The target is PTS lactose/cellobiose transporter subunit IIA from Enterococcus.

Target sequence: MNQEQLEAVMGLIIHSGNAKSDAMEAISAAKNSDFKQAKERMKSAEAAIVEAHHAQTTMLTNEAQGIAAEITLLTIHSQDHLMTAIAFCDLAKEIIAIHQRIE

Starting nanobody, numbered sequentially along the chain: QVKLQQSGGGLVQPGGSLRLSCAASESISNFDLMGWYRQAPGNQRELVATILRAGLTAYADSVKGRFTISRDNAKNTVYLQMNNLEPGDTAVYYCNLVLFPRGGRAKYYWGQGTQVTVSS

All structures and outcomes here are computed predictions, and none has been measured in the laboratory.

## Variant 1: L56K and P101I

In the starting nanobody, the first baseline, Leu56 of CDR2 rests against target Leu73, Leu74 and His77, while the backbone of Pro101 in CDR3 hydrogen-bonds to target Ser21. Together, L56K and P101I rank worse, and no reliable complex emerges. A charge on a largely nonpolar patch could be responsible, as could the loss of proline's rigidity.

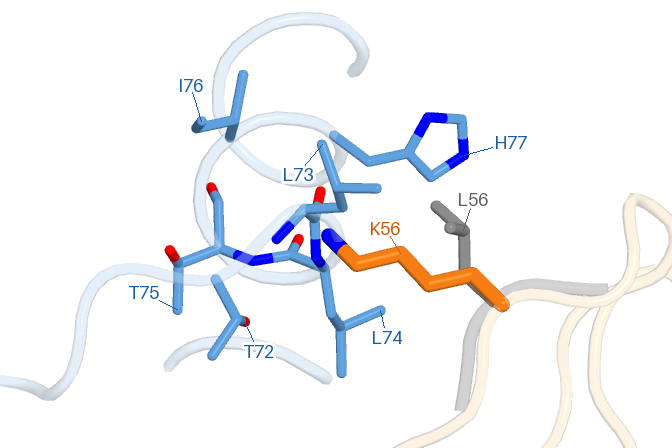
L56K is laid onto the baseline pose near target Leu73, Leu74 and His77, with the old side chain gray, the new one orange and target residues blue. These views use one predicted model apiece and draw its polar contacts as dashes; the text follows the consensus of the predictions, so the two can differ.

## Variant 2: A58E

A58E puts an acid in place of a CDR2 alanine that touches target Leu74. The mutation is expected to hurt. The nanobody's placement becomes uncertain, but a long, charged side chain plausibly fits poorly where a methyl group met leucine.

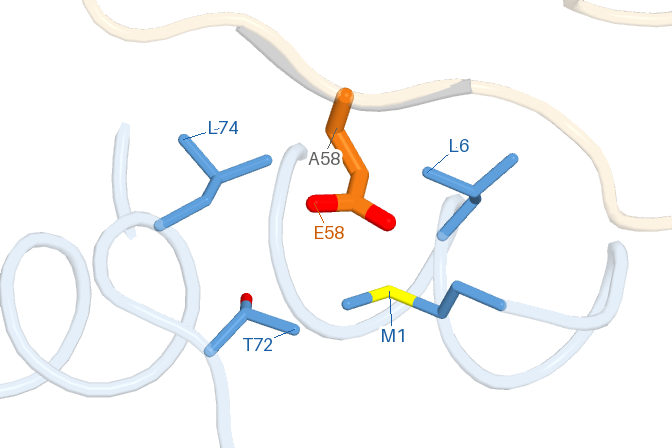
A58E is shown with target Met1, Leu6, Thr72 and Leu74.

## Variant 3: L56R

L56R changes only the leucine lying against target Leu73, Leu74 and His77. Predicted binding is weaker, with no dependable pose to inspect. This suggests that the patch prefers a nonpolar partner, and that lysine may have contributed to the result of variant 1.

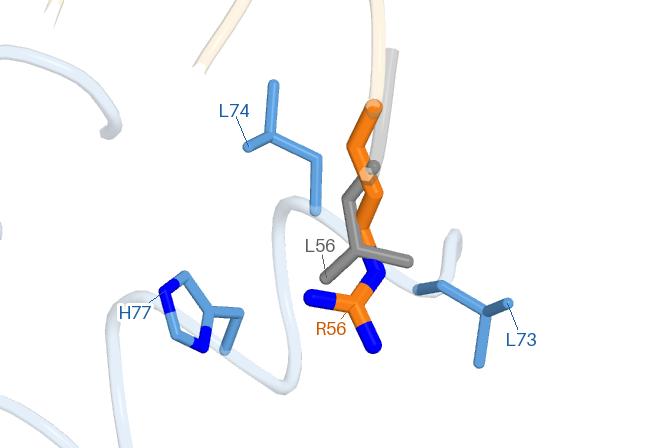
L56R appears beside target Leu73, Leu74 and His77.

## Variant 4: R105Y

Arg105 in CDR3 leans on target Asn18, forms a salt bridge with Asp22 and hydrogen-bonds to the backbone of Ser44. R105Y is disfavored by the calculation. Its contacts cannot be assigned reliably, though a neutral tyrosine cannot keep the salt bridge, which is a likely cost.

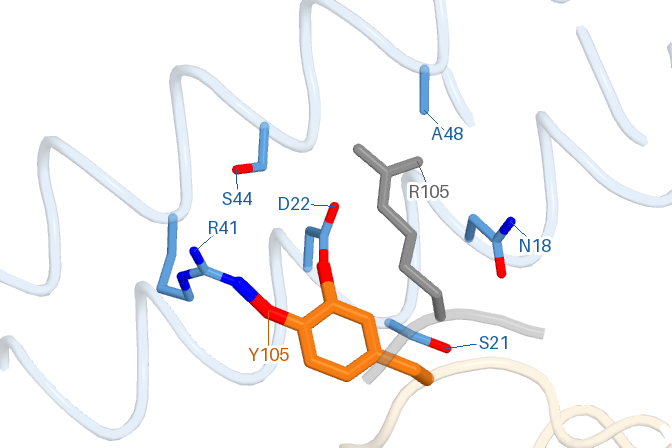
R105Y is shown among target Asn18, Asp22, Arg41 and Ser44.

## Variant 5: L52F

L52F enlarges a CDR2 residue that contacts target Leu74 and His77. It is predicted to impair binding and yields no trustworthy pose. Since both side chains are hydrophobic, the ring's bulk or shape is the probable difficulty.

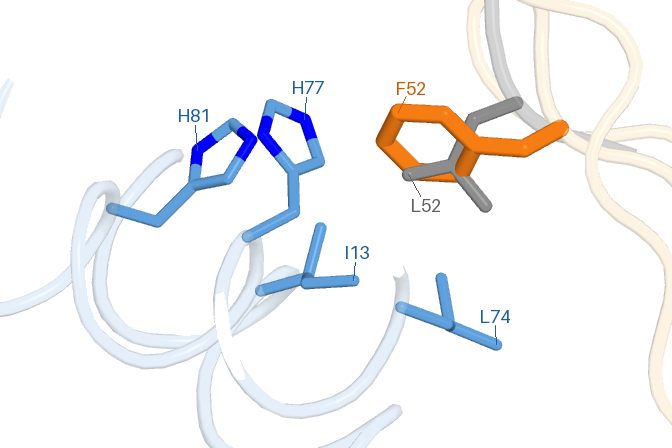
L52F is drawn with target Ile13, Leu74, His77 and His81.

## Variant 6: L33I

Leu33 in CDR1 meets a hydrophobic helix face made of target Met10, Ile13 and Ile14. L33I ranks far better and becomes the baseline.

Ile33 touches target Met10 and Ile14, and the nanobody's Arg105 gains packing against target Asp22. These contacts hardly explain so large a gain. Isoleucine branches closer to the backbone, which may suit the surface or steady the nanobody locally.

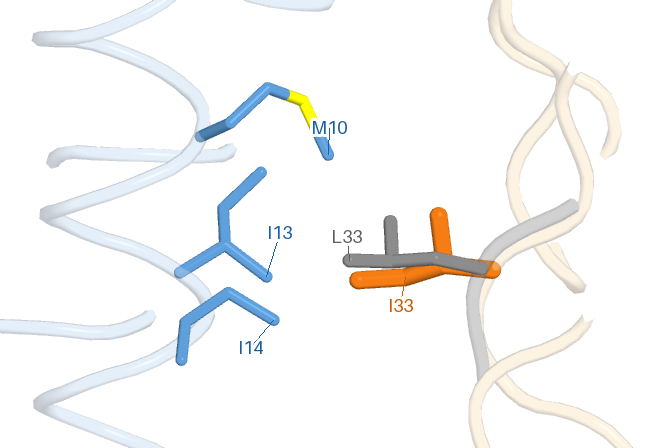
L33I is shown against target Met10, Ile13 and Ile14.

## Variant 7: L52V

L52V shortens the leucine next to target Leu74 and His77. Predicted binding is stronger, so the mutation joins L33I in the baseline.

Val52 keeps target Leu74 but gives up His77, and the nanobody's Ile33 now reaches target Ile13. Together with the phenylalanine result, this suggests a tight space where a compact side chain lets its neighbors settle.

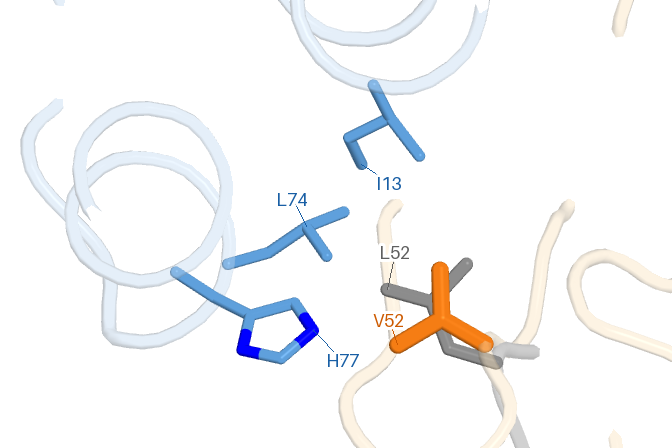
L52V appears with target Ile13, Leu74 and His77.

## Variant 8: F100N and G103S

In CDR3, Phe100 covers target Ile14 and Gly17, while Gly103 only grazes Ser21 and Glu25. The combination of F100N and G103S is predicted to improve binding, and both are carried forward.

Asn100 stays against target Gly17 and hydrogen-bonds to Asn18 and the Ile14 backbone. Ser103 hydrogen-bonds to target Glu25. Nanobody Thr50, Ala58 and Val98 gain contacts with target Met10, Met1 and Ile14, respectively, while Arg105 loses its packing against target Asp22. Small polar groups seem to suit this more polar stretch of helix, but neither mutation can be credited alone.

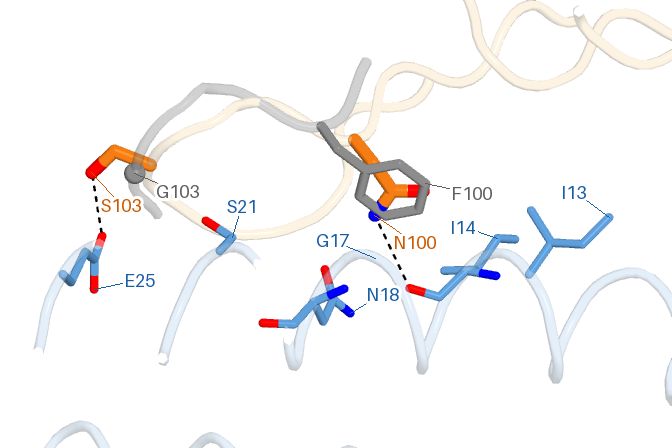
F100N and G103S are shown along target Ile14, Gly17, Asn18, Ser21 and Glu25.

## Variant 9: S103Q

S103Q lengthens the residue that hydrogen-bonds to target Glu25. The ranking is about the same, so serine stays. Glutamine lies against target Met24 and Glu25, and this packing may offset the lost hydrogen bond.

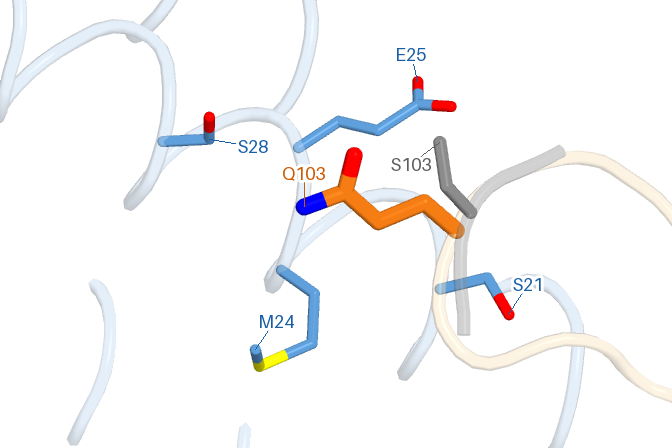
S103Q is drawn near target Ser21, Met24, Glu25 and Ser28.

## Variant 10: Y59T

Tyr59 in CDR2 pairs with target Met1 through a backbone-to-backbone hydrogen bond. Y59T leaves predicted binding essentially unchanged and is not adopted. Threonine keeps the same bond, which probably explains why the ring is dispensable.

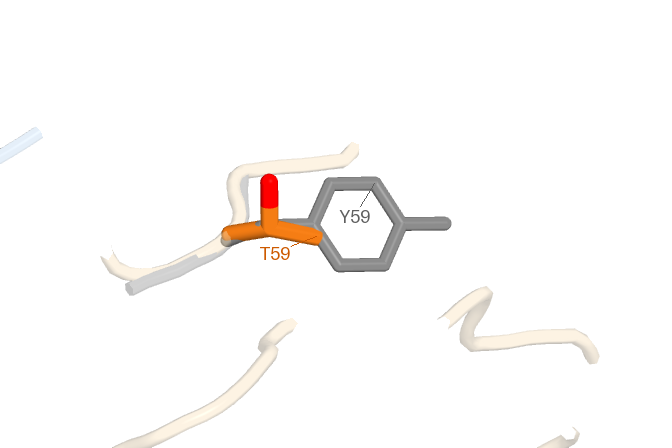
Y59T is shown with no target residue near enough to draw.

## Variant 11: I33L and S103G

I33L and S103G restore starting residues where Ile33 contacts target Met10, Ile13 and Ile14 and Ser103 bonds to target Glu25. The pair ranks worse than the baseline.

Leu33 touches the same partners, while Gly103 trades the Glu25 bond for one from its backbone to target Ser21. Variant 6 makes the loss of isoleucine a likely contributor, but serine's share remains unknown.

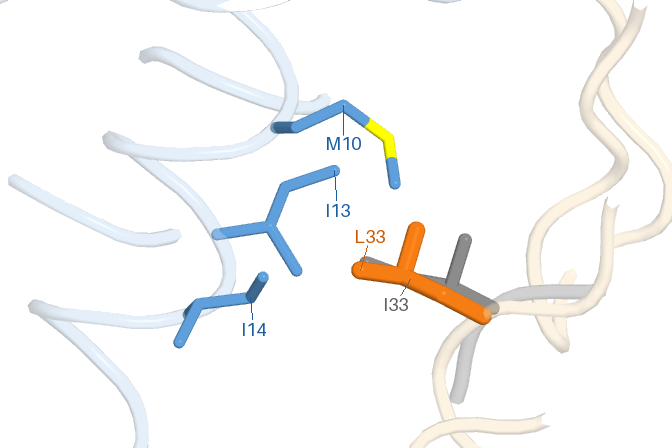
I33L appears against target Met10, Ile13 and Ile14.

## Variant 12: A54V

A54V adds bulk to a CDR2 residue that just brushes target His77. The calculation has no real preference, and alanine is retained. Valine makes fuller contact with the histidine, but extra packing here appears to be worth little.

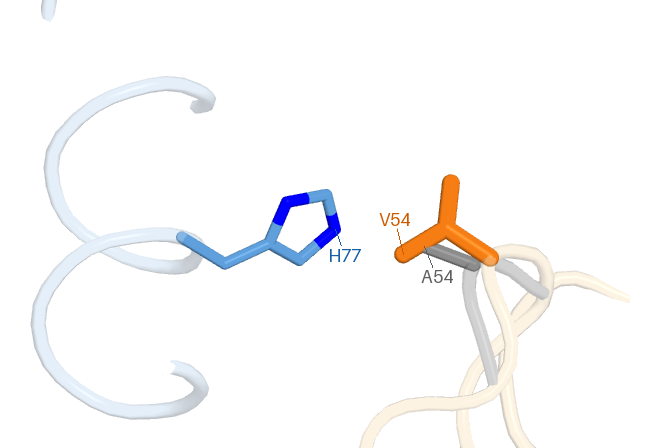
A54V is shown beside target His77.

## Variant 13: V52A and Y108L

V52A trims the valine touching target Leu74, and Y108L replaces a CDR3 tyrosine resting on target Ile14. The combination is expected to hurt and is set aside.

Both new side chains scarcely reach the target. Nanobody Ile33 loses target Ile14, Thr50 loses target Met10, and Asp61 loses its bond to the target's Asn2 backbone, although Asn100 gains one to the target's Ile13 backbone. Thinner hydrophobic packing is the likely cause, and either mutation or both could be responsible.

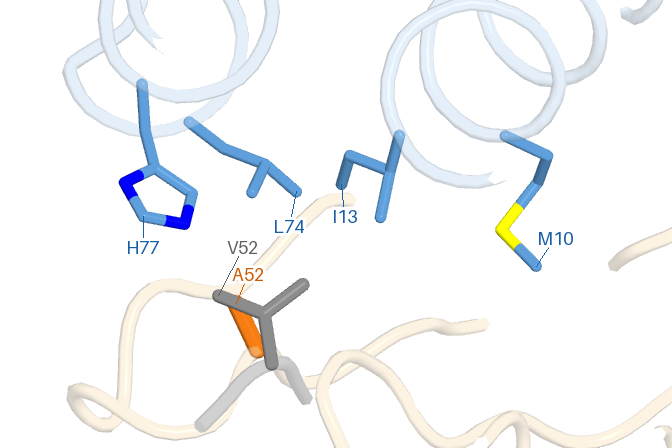
V52A is drawn with target Met10, Ile13, Leu74 and His77.

## Variant 14: V98Y and G104V

In CDR3, Val98 touches target Ile14, and the Gly104 backbone hydrogen-bonds to target Ser21 and Glu25. With V98Y and G104V, predicted binding is far weaker.

Tyr98 keeps the packing and adds hydrogen bonds to target Asn18 and the Ile14 backbone, but Val104 loses glycine's bonds. Nanobody Asn100 shifts its bonding from target Ile14 to Gly17 and Ser21, and Arg105 comes near the like-charged target Arg41. The loop seems to be displaced, whether by tyrosine's bulk or by valine's narrower range of backbone angles.

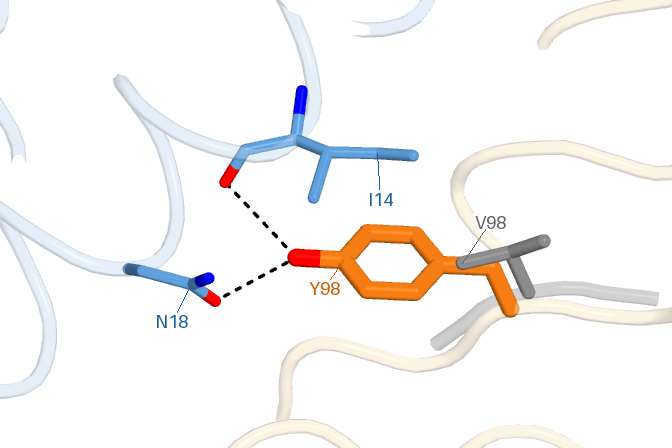
V98Y is shown next to target Ile14 and Asn18.

## Variant 15: I33G

I33G removes the side chain seated on target Met10, Ile13 and Ile14. The calculation disfavors it. Glycine retains only a glancing contact with Met10, and although nanobody Val52 picks up that methionine, Tyr108 loses target Ile14. The hydrophobic face is probably left poorly covered.

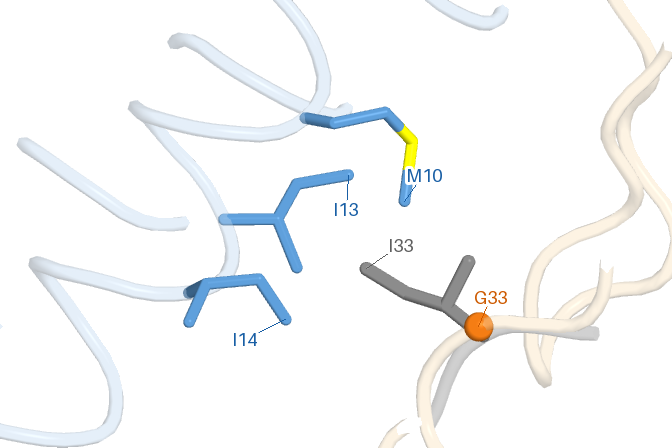
I33G appears with target Met10, Ile13 and Ile14.

## Variant 16: L56F and A58S

Nanobody Leu56 lies against target Leu73, Leu74 and His77, and Ala58 now touches target Met1. L56F with A58S is predicted to impair binding.

Phe56 keeps leucine's partners, while Ser58 only skims target Met1, Leu6 and Leu74. The ring may fit less well, or the hydroxyl may be ill suited to its nonpolar surroundings; this variant cannot separate the two.

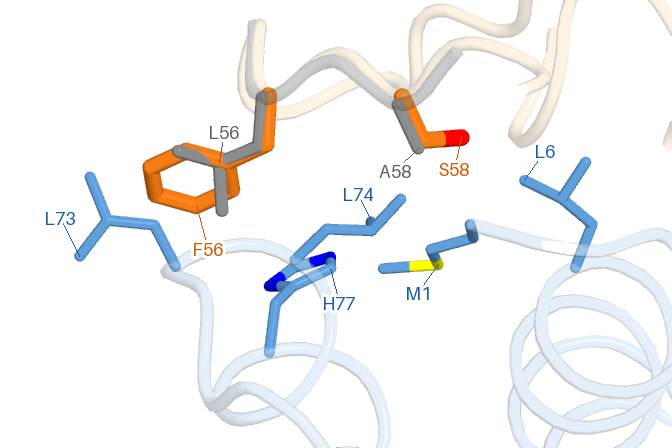
L56F and A58S are shown with target Met1, Leu6, Leu73, Leu74 and His77.

## Variant 17: N100Y

N100Y replaces the asparagine that sits over target Gly17 and bonds to Asn18 and the Ile14 backbone. It ranks far worse.

Tyrosine contacts target Ile13, Ile14 and Gly17 and bonds to the isoleucines' backbones, but the Asn18 bond disappears. Nanobody Ala58, Val98 and Ser103 also lose their contacts with target Met1, Ile14 and Glu25, respectively. The large ring appears to gain local contact at the expense of the wider fit.

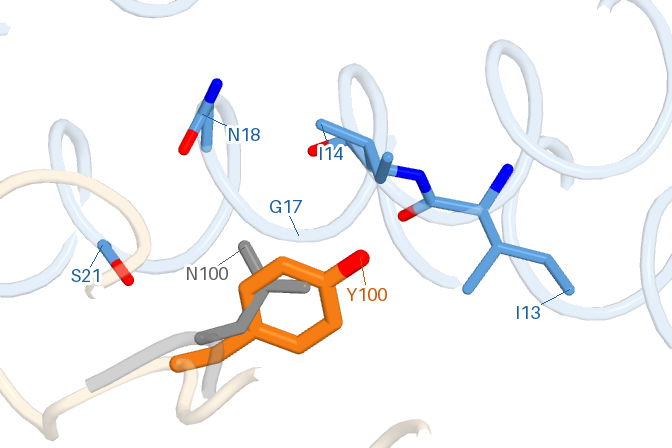
N100Y is drawn along target Ile13, Ile14, Gly17, Asn18 and Ser21.

## Variant 18: Y59V

Y59V alters the tyrosine whose backbone bonds to target Met1. It is expected neither to help nor to hurt, and the baseline stands. The bond persists, while nanobody Glu46 and Thr50 lose contact with target Gln3 and Met10, respectively, apparently at little cost.

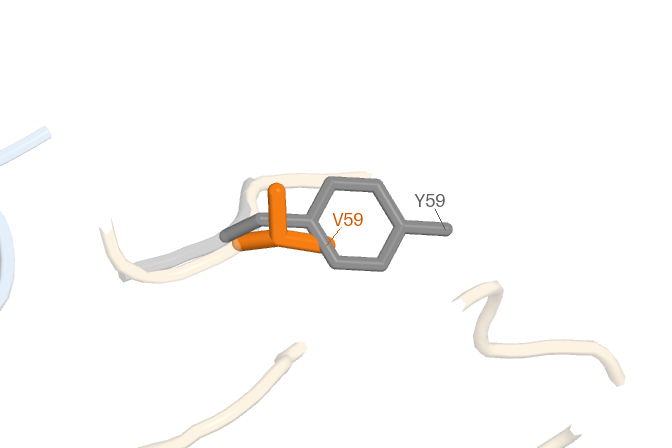
Y59V is shown without target residues, as none lies close enough.

## Variant 19: T50V

T50V swaps a hydroxyl for a methyl on the CDR2 threonine touching target Met10. It ranks about level with the baseline and is not kept. The similarly shaped valine makes the same contact, suggesting that the hydroxyl matters little.

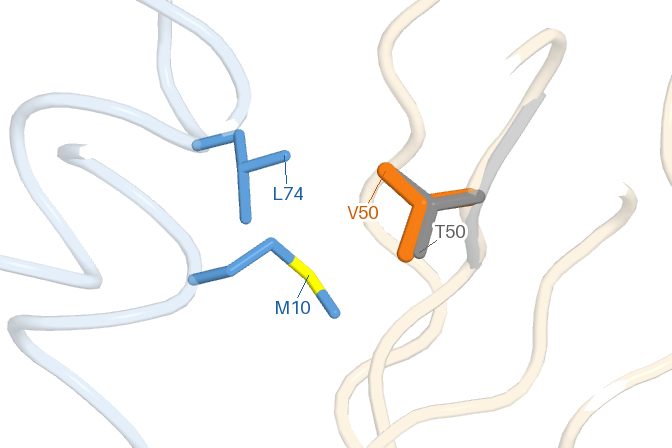
T50V appears near target Met10 and Leu74.

## The best design and what the target wants

The best design is variant 8, which carries L33I, L52V, F100N and G103S. It ranks far better than the starting nanobody, and its interface is predicted with confidence.

Final sequence: QVKLQQSGGGLVQPGGSLRLSCAASESISNFDIMGWYRQAPGNQRELVATIVRAGLTAYADSVKGRFTISRDNAKNTVYLQMNNLEPGDTAVYYCNLVLNPRSGRAKYYWGQGTQVTVSS

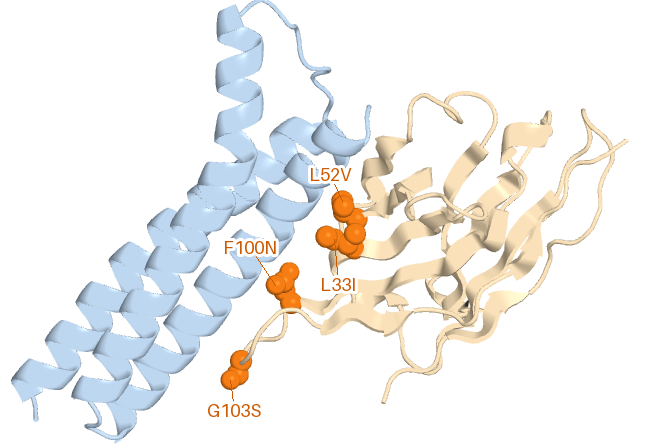
The final complex has the target in pale blue, the nanobody in pale orange and the mutated side chains as orange spheres.

The predictions favor closely fitting aliphatic side chains over target Met10, Ile13, Ile14, Leu73 and Leu74. Isoleucine at nanobody position 33 has the clearest support, outranking both leucine and glycine. Valine is preferred at 52, and Leu56, Ala58, Val98 and Tyr108 complete the modelled packing, although the last two are changed only in paired mutations.

Along target Gly17 to Glu25, the calculation favors a CDR3 that supplies hydrogen bonds: asparagine at 100, serine or glutamine at 103, the backbone of Gly104, and Arg105 opposite target Asp22. Near the target's N terminus, nanobody Leu47, Tyr59 and Asp61 bond through their backbones, while Lys64 pairs with target Glu70. Of these four, only position 59 is varied, and it tolerates the mutations tried, as do 50 and 54.

The predictions argue against positive charge at nanobody position 56, an acid at 58, phenylalanine at 52, and tyrosine at 100 or 105. Adding bulk at 98 and 104 together is strongly disfavored. On this surface, the calculation tends to prefer side chains that preserve their neighbors' contacts over larger ones that add contacts of their own.